Client: The target is a thioredoxin domain-containing protein from Ignicoccus, possibly just one domain of it.

Target sequence: MITSYEEFEEKIKEGVSVVVFTAEWVPASKRLVEKLVEYLENFKVKVIEVDVAMAPRVMSEERVFIIPTVKVYLNGKVVITQEDTTGNVAVDAEHLRRALKEVMKRKGVPLR

Starting antibody Fv: VH: EVQLVQSGAEVKKPGESLKISCKGSGYTFTNYLLGWVRQMPGEGLEWLGIIYPASSKAKYSPSFQGQVTISVDKSINTAYLHWSSLKASDTAMYFCARNSGPISPGRATFQWYDPWGQGTLVTVSS VL: EIQMTQSPSTLSASVGDRVTITCRASQSIRDFLAWYQQKPGKAPKLLIYKASTLQSGVPSRFSASGSGTEFTLTISGLQPDDFATYYCQQESLVGGAFGQGTKVEIK

Structure prediction before any mutation:
């Protein structure tokens, strides 16, 4: 589990990282991690959970104000921010999956 | 009416234990995070920690980690701030305060404190 | 992590004056800032949330503005009831830093 900003930066440094910001009192945020692992299993991406109570500096440095927030990083730079999740984790994960495909296609980044 | 009612003032000696209380009424106690704030004599407000009553899990300011324990008894809608061994430097006013909005299982946003308890004065002296 | 700095620490004013209190965040907090009023021996009272939204029941002579790192609270036409200490706080999920306070005193 990530606890420092330095650890976070290292984990998102290379490739495509799908980061889910979560909290224990928002159970849908935890389930969204699981659903994204499932929905993105065929893609060459890392699914990373950041629990904001355990890593508050990551929350502040990445300017996360809503739980859940999903941020997708390409080589350490944010390319997608999803703050408008519905709480239906299947719908939310599918929306993220579609956005990921669209954005990476435009950038010429393979997701296999 | 939403209210937080705290236990009365305490006069204690160094080394004694103490548990002060904050009872919530007029709302569903387990649906809101509850915070504790300290105010030392003549000084400003300091955030101590917060508790999620449904799970009884607490998080503390780094400055206060290990110095106090925050707990809850859900059956009586009451939160506690507990010292196992008081110091003279624990002399202060202590407030409980509720997050402004309820916990949503699907989504959470940043919150402020409303309402506040009336405060509990703790005096620790020889 | 985030530090909140208020200015001034103490302010002397007369009834009818316009007063402005400033709060600065060490890094951007968007509009996630609350203002509280506290009178001696009493609990803080919420005045403003989300940087500029007046809490129900707060007199319209109170107003606030700002975003990012700079925030102000203004009292237009100070009343006797307004002599108090004012605190800003970063709004947060798991607690937020308070400013050190601004005491508004009778001149």
């Amino acid at each position: 589990m990530i606890t420092s900003y330095e650890e976070f930066e290292e984990k998102i440094k290379e490739g495509v990282s799908v980061v889910v910001f979560t909290a224990e009192w928002v159970p849908a945020s935890k389930r969204l991690v699981e659903k994204l692992v499932e929905y993105l299993e065929n893609f060459k991406v890392k699914v990373i959970e950041v629990d904001v109570a355990m890593a508050p500096r990551v929350m502040s440095e990445e300017r996360v104000f809503i739980i859940p927030t999903v941020k997708v990083y390409l080589n350490g730079k944010v390319v997608i921010t999803q703050e408008d999740t519905t709480g239906n984790v299947a719908v939310d994960a599918e929306h993220l999956r579609r956005a990921l495909k669209e954005v990476m296609k435009r950038k010429g980044v393979p997701l296999r | 009416e939403v209210q937080l009612v705290q236990s009365g003032a305490e006069v204690k000696k160094p080394g004694e234990s103490l548990k002060i209380s904050c009872k919530g009424s007029g709302y569903t106690f387990t649906n809101y995070l509850l915070g504790w704030v300290r105010q030392m004599p003549g000084e400003g407000l300091e955030w101590l920690g917060i508790i999620y009553p449904a799970s009884s899990k607490a998080k503390y300011s780094p400055s206060f980690q290990g110095q106090v324990t925050i707990s809850v008894d859900k059956s009586i809608n009451t939160a506690y701030l507990h010292w196992s061994s008081l110091k003279a430097s624990d002399t202060a006013m202590y407030f409980c305060a509720r997050n402004s909005g309820p916990i949503s299982p699907g989504r959470a946003t940043f919150q402020w404190y409303d309402p506040w308890g009336q405060g509990t004065l703790v005096t620790v002296s020889s | 992590e985030i530090q909140m700095t208020q200015s001034p620490s103490t302010l002397s004013a007369s009834v009818g004056d316009r007063v402005t209190i400033t709060c600065r965040a060490s890094q951007s907090i968007r509009d996630f800032l609350a203002w509280y009023q506290q009178k001696p021996g009493k609990a803080p009272k919420l005045l403003i949330y989300k940087a500029s939204t007046l809490q129900s029941g707060v007199p319209s002579r109170f107003s606030a503005s700002g975003s990012g790192t700079e925030f102000t609270l203004t009292i237009s036409g100070l009343q006797p009831d307004d002599f108090a200490t004012y605190y800003c706080q970063q709004e947060s999920l798991v607690g937020g830093a308070f400013g050190q306070g601004t005491k508004v005193e009778i001149k």

Consultant: Every structure and every effect on binding here is a model's prediction, with no measurement behind it.

Client: Numbering each chain sequentially, the first trial pairs heavy S104I and A108R in CDR-H3. S104 grazes target W25 and V26, while A108 shares a backbone hydrogen bond with target I67. What happens?

Consultant: Predicted binding is about the same, so the starting design stays. R108 keeps that bond and reaches W25 and V26, but I104 has no stable contact. Heavy I103 also leaves W25, and heavy P105 loses its backbone bond to target A28. Gains and losses may cancel.

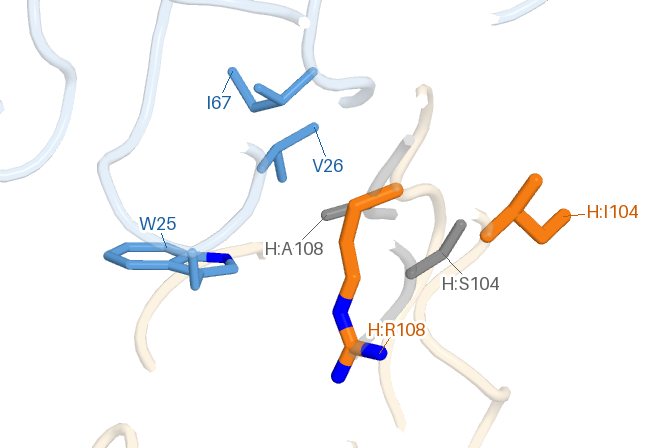
Heavy A108R and S104I near target W25, V26 and I67, with old side chains gray, new ones orange and target residues blue. Throughout, dashed lines are the polar contacts of just the one model drawn; the discussion ignores those that don't recur across predictions.

Client: What about light R30Y? This CDR-L1 arginine rests against target F65.

Consultant: The variant is predicted to bind worse and is dropped. It cannot be placed reliably on the target, so any reason is tentative, but arginine's charge or flexibility may matter here.

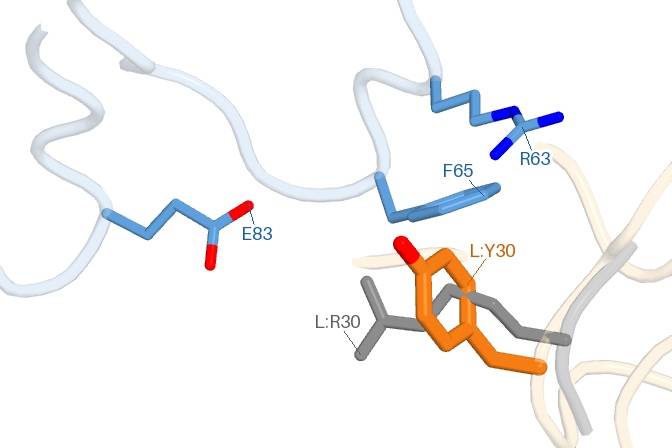
Light R30Y with target R63, F65 and E83.

Client: Next come heavy I103L and light L93D. I103 touches target W25, and L93, in CDR-L3, touches target I67.

Consultant: Little changes in predicted binding, and neither is kept. The antibody sits differently, however, with D93 against target S4 and L103 making no lasting contact. A similar result in another pose does not show that the original site accepts aspartate.

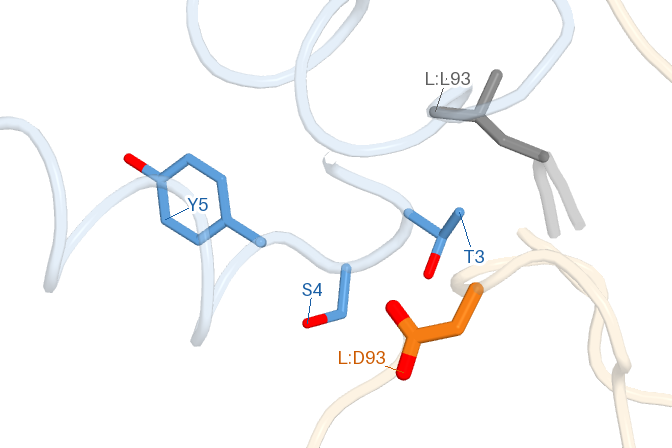
Light L93D near target T3, S4 and Y5, with the old binder laid onto the new pose.

Client: And heavy G106T with light V94I? G106 skims target V26, A28, I67, P68 and G87, and V94 lies against target W25.

Consultant: Together they are predicted to stabilize the complex greatly, giving the best design so far. T106 settles against A28 and G87, I94 adds target M59 to its W25 contact, and light I2 meets target S60. Both larger side chains plausibly fill spare room, though their shares cannot be separated.

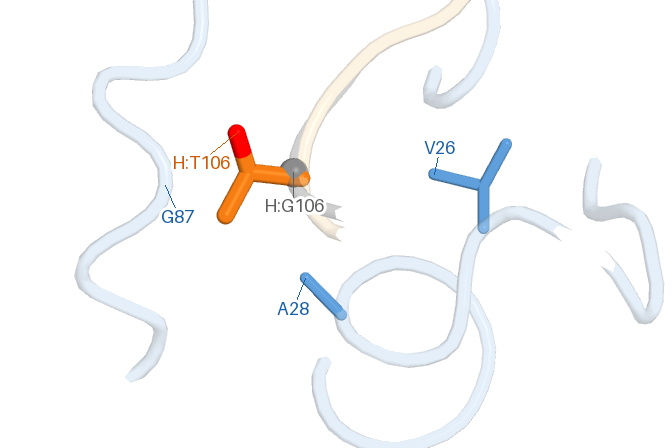
Heavy G106T with target V26, A28 and G87.

Client: From there, how do heavy Y52W and light L93R fare? Y52, in CDR-H2, contacts target W25, and L93 contacts target I67.

Consultant: The pair is computed to be strongly unfavorable and is discarded. No dependable pose emerges. Tryptophan might crowd W25, or arginine might suit the nonpolar I67 poorly; either could be responsible.

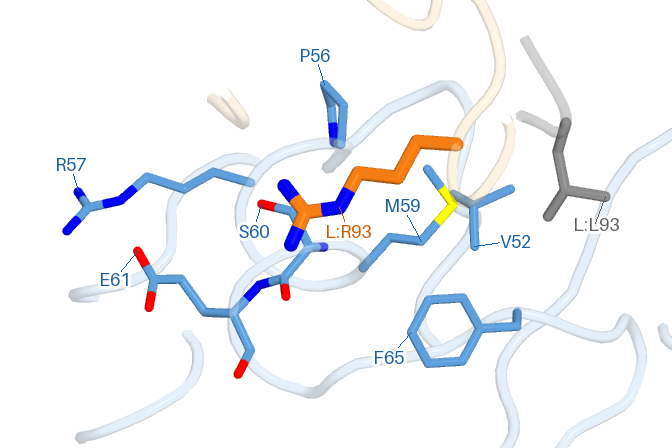
Light L93R near target P56, R57, M59, S60 and F65, with the variant laid onto the earlier design's pose.

Client: Take heavy L33G with light S28N. L33, in CDR-H1, leans on target W25, while S28 only brushes target R63 and F65.

Consultant: This variant is predicted to bind worse, so the best design so far stands. Neither new residue holds a contact. Heavy K57 loses target E24, salt bridge included, and light I2 loses S60. Removing leucine probably leaves W25 less covered, although S28N may contribute.

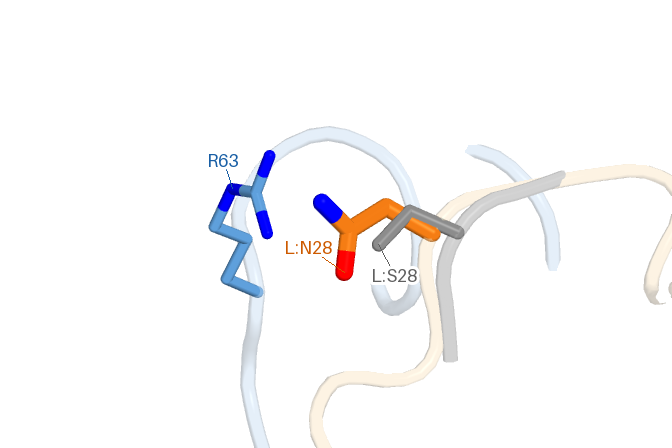
Light S28N near target R63, with the old binder laid onto the new pose.

Client: What of light R30M and I94W? R30 now both touches target F65 and forms a salt bridge with target E83. I94 meets target W25 and M59.

Consultant: They are predicted to destabilize the complex and are not adopted. W94 keeps its partners and adds target V52, A53 and P56, while light I2 leaves S60. M30 retains F65 but cannot form the salt bridge. Since tyrosine also fared worse there, lost charge is a plausible cause, though tryptophan's bulk could matter too.

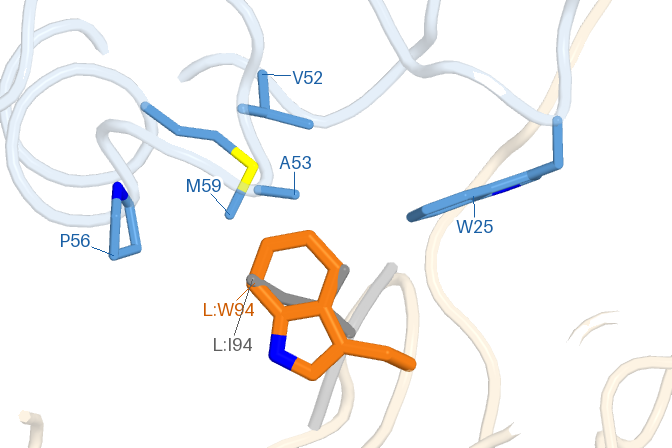
Light I94W with target W25, V52, A53, P56 and M59.

Client: Consider heavy S104T and A108P. S104 lightly touches target W25 and V26, and A108 has its backbone bond to target I67.

Consultant: Binding is predicted to be much worse, and both are dropped. The model finds no trustworthy arrangement. I suspect proline, which lacks a backbone NH and restricts the loop's shape, whereas arginine preserved the bond. S104T is not tested alone, though.

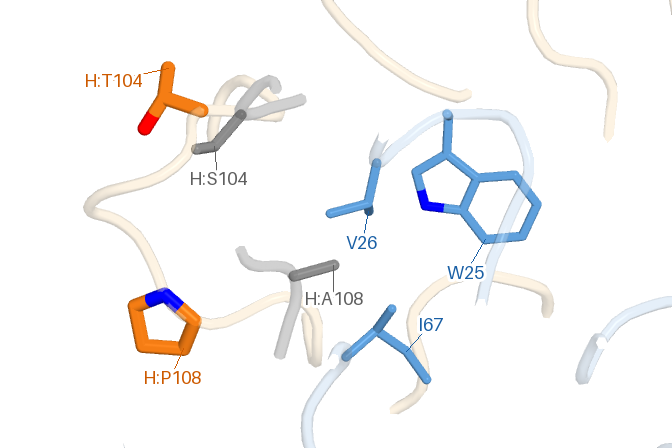
Heavy A108P and S104T near target W25, V26 and I67, with the variant laid onto the earlier design's pose.

Client: How about heavy L33F and R107K? L33 contacts target W25. R107 lies along target I66 and hydrogen-bonds to the backbone of target E83.

Consultant: The combination is computed to be favorable and becomes the best design so far. F33 stays on W25, and K107 keeps I66 without the hydrogen bond. Heavy K57 fits less closely against E24, and light I2 leaves S60. A broader ring against W25 may outweigh those losses, consistent with the glycine result, but neither substitution is isolated.

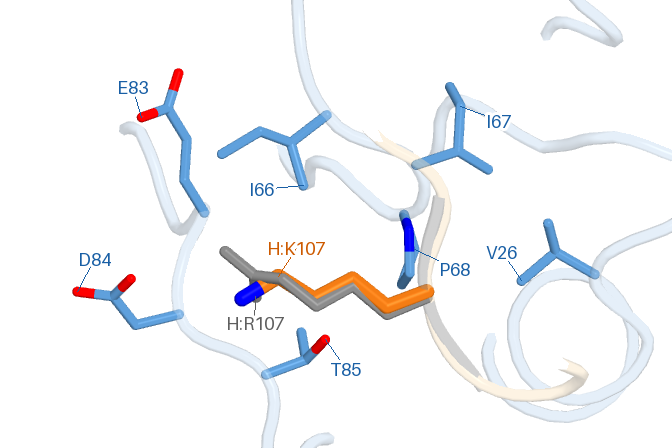
Heavy R107K with target I66, I67, P68 and E83.

Client: Then heavy T109M, where threonine sits against target I66?

Consultant: It is predicted to destabilize the complex, so threonine stays. M109 still touches I66, heavy F110 gains a backbone bond with target F65, and light I94 reaches target V52. These contacts do not explain the setback.

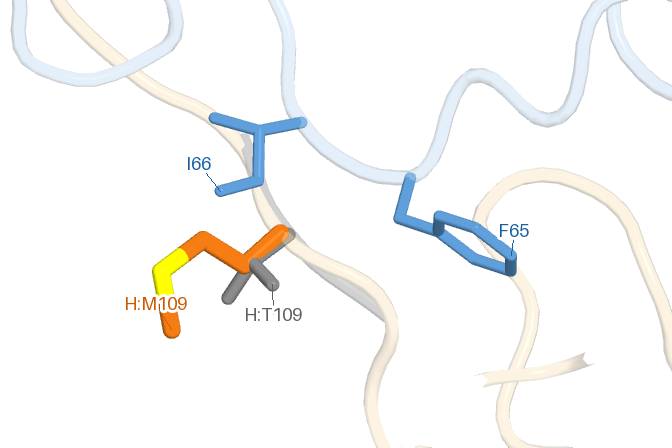
Heavy T109M with target F65 and I66.

Client: And heavy T106V? That threonine nestles against target A28 and G87.

Consultant: The substitution is computed to be roughly neutral, and T106 remains. Valine has a similar shape and meets the same residues, suggesting that the hydroxyl is dispensable.

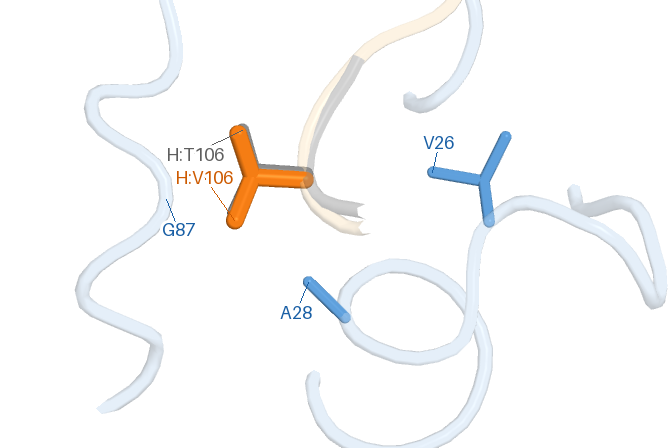
Heavy T106V with target V26, A28 and G87.

Client: What does heavy P105Q do? The proline's backbone hydrogen-bonds to target A28.

Consultant: Predicted binding hardly moves, so proline is retained. Glutamine preserves the bond and adds contact with target P27. A main-chain interaction can presumably survive quite different side chains.

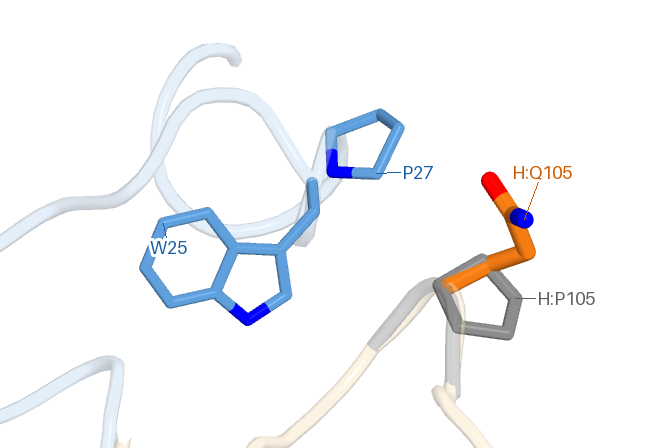
Heavy P105Q with target W25 and P27.

Client: Now heavy F110M, whose ring rests on target F65.

Consultant: This design is predicted to bind better and becomes the best design so far. M110 keeps F65, heavy A108 now fits snugly against target I67, and light L93 also reaches F65. Flexible methionine may let its neighbors settle closer than the rigid ring allows.

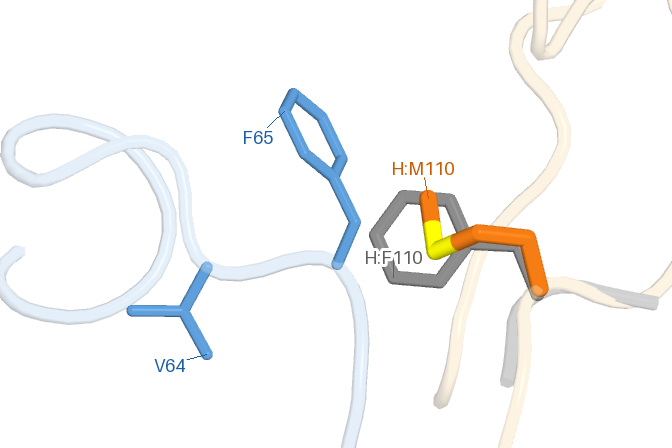
Heavy F110M with target V64 and F65.

Client: What about light S92G? The serine has no consistent target contact.

Consultant: No clear effect on complex stability is predicted, and serine stays. Glycine makes no consistent contact either, which probably explains this, although neighboring L93 slips off F65.

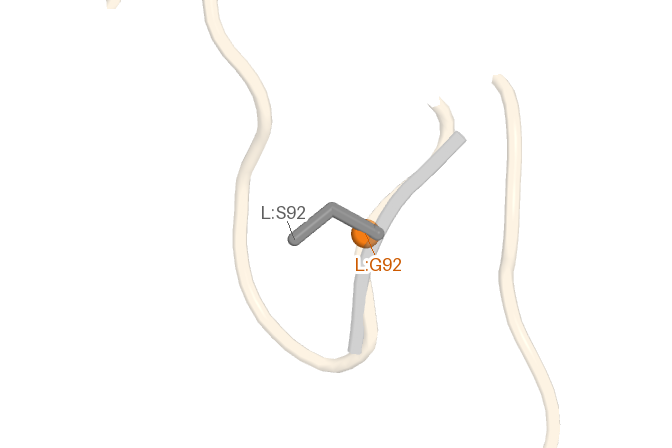
Light S92G, with no target residue close enough to draw.

Client: And heavy S104I with light I29L? S104 grazes target W25 and V26, and I29 grazes target F65.

Consultant: The pair is computed to be about neutral and is not kept. Both new residues remain marginal, probably explaining the indifference. Heavy P105 gains target P27 and light Q27 hydrogen-bonds to target E61, while light L93 loses F65.

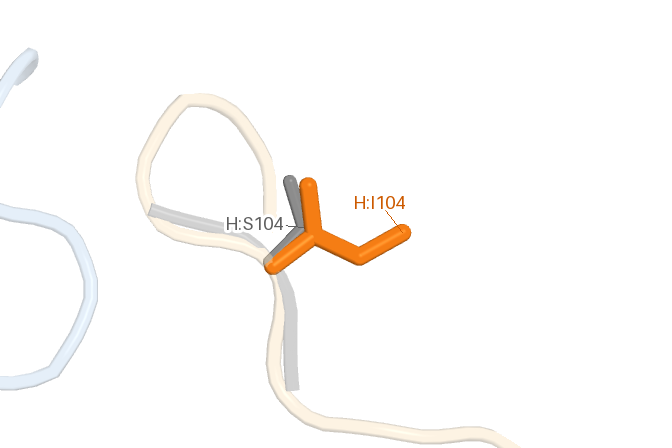
Heavy S104I, with no target residue close enough to draw.

Client: Which design is best overall?

Consultant: The one carrying heavy L33F, G106T, R107K and F110M with light V94I. It is predicted to bind far better than the start, with a confidently modelled interface.

Final sequence: VH: EVQLVQSGAEVKKPGESLKISCKGSGYTFTNYFLGWVRQMPGEGLEWLGIIYPASSKAKYSPSFQGQVTISVDKSINTAYLHWSSLKASDTAMYFCARNSGPISPTKATMQWYDPWGQGTLVTVSS VL: EIQMTQSPSTLSASVGDRVTITCRASQSIRDFLAWYQQKPGKAPKLLIYKASTLQSGVPSRFSASGSGTEFTLTISGLQPDDFATYYCQQESLIGGAFGQGTKVEIK

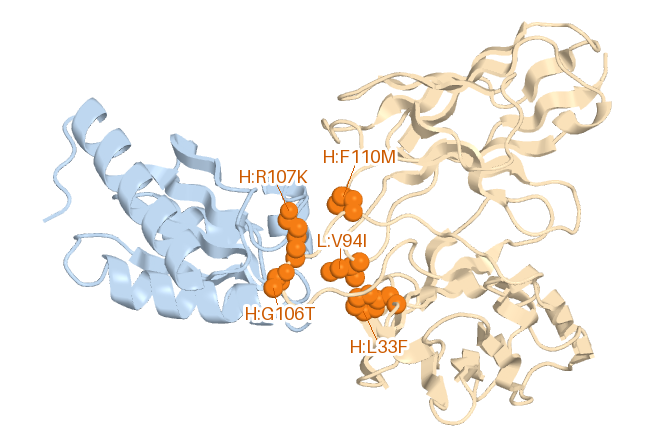
The whole final complex, with the target pale blue, the binder pale orange and side chains that differ from the start as orange spheres.

Client: So what does this target want from a binder?

Consultant: The predictions favor nonpolar cover for two target aromatics. W25 takes heavy F33, Y52 and I103 plus light I94. F65 takes flexible heavy M110 and light R30, F32 and L93, with L93 also covering target I67.

They favor CDR-H3 backbone bonds from heavy 105 to target A28 and heavy 108 to I67, a small branched residue at heavy 106 against target A28 and G87, and heavy K107 and T109 beside target I66. Positive charges at heavy 57 and light 30 pair with target E24 and E83.

They argue against tyrosine at light 30 and methionine at heavy 109. Less certainly, because these came in pairs, they disfavor proline at heavy 108, glycine at heavy 33, tryptophan at heavy 52 or light 94, methionine at light 30 and arginine at light 93. Extra contacts alone do not guarantee better predicted binding.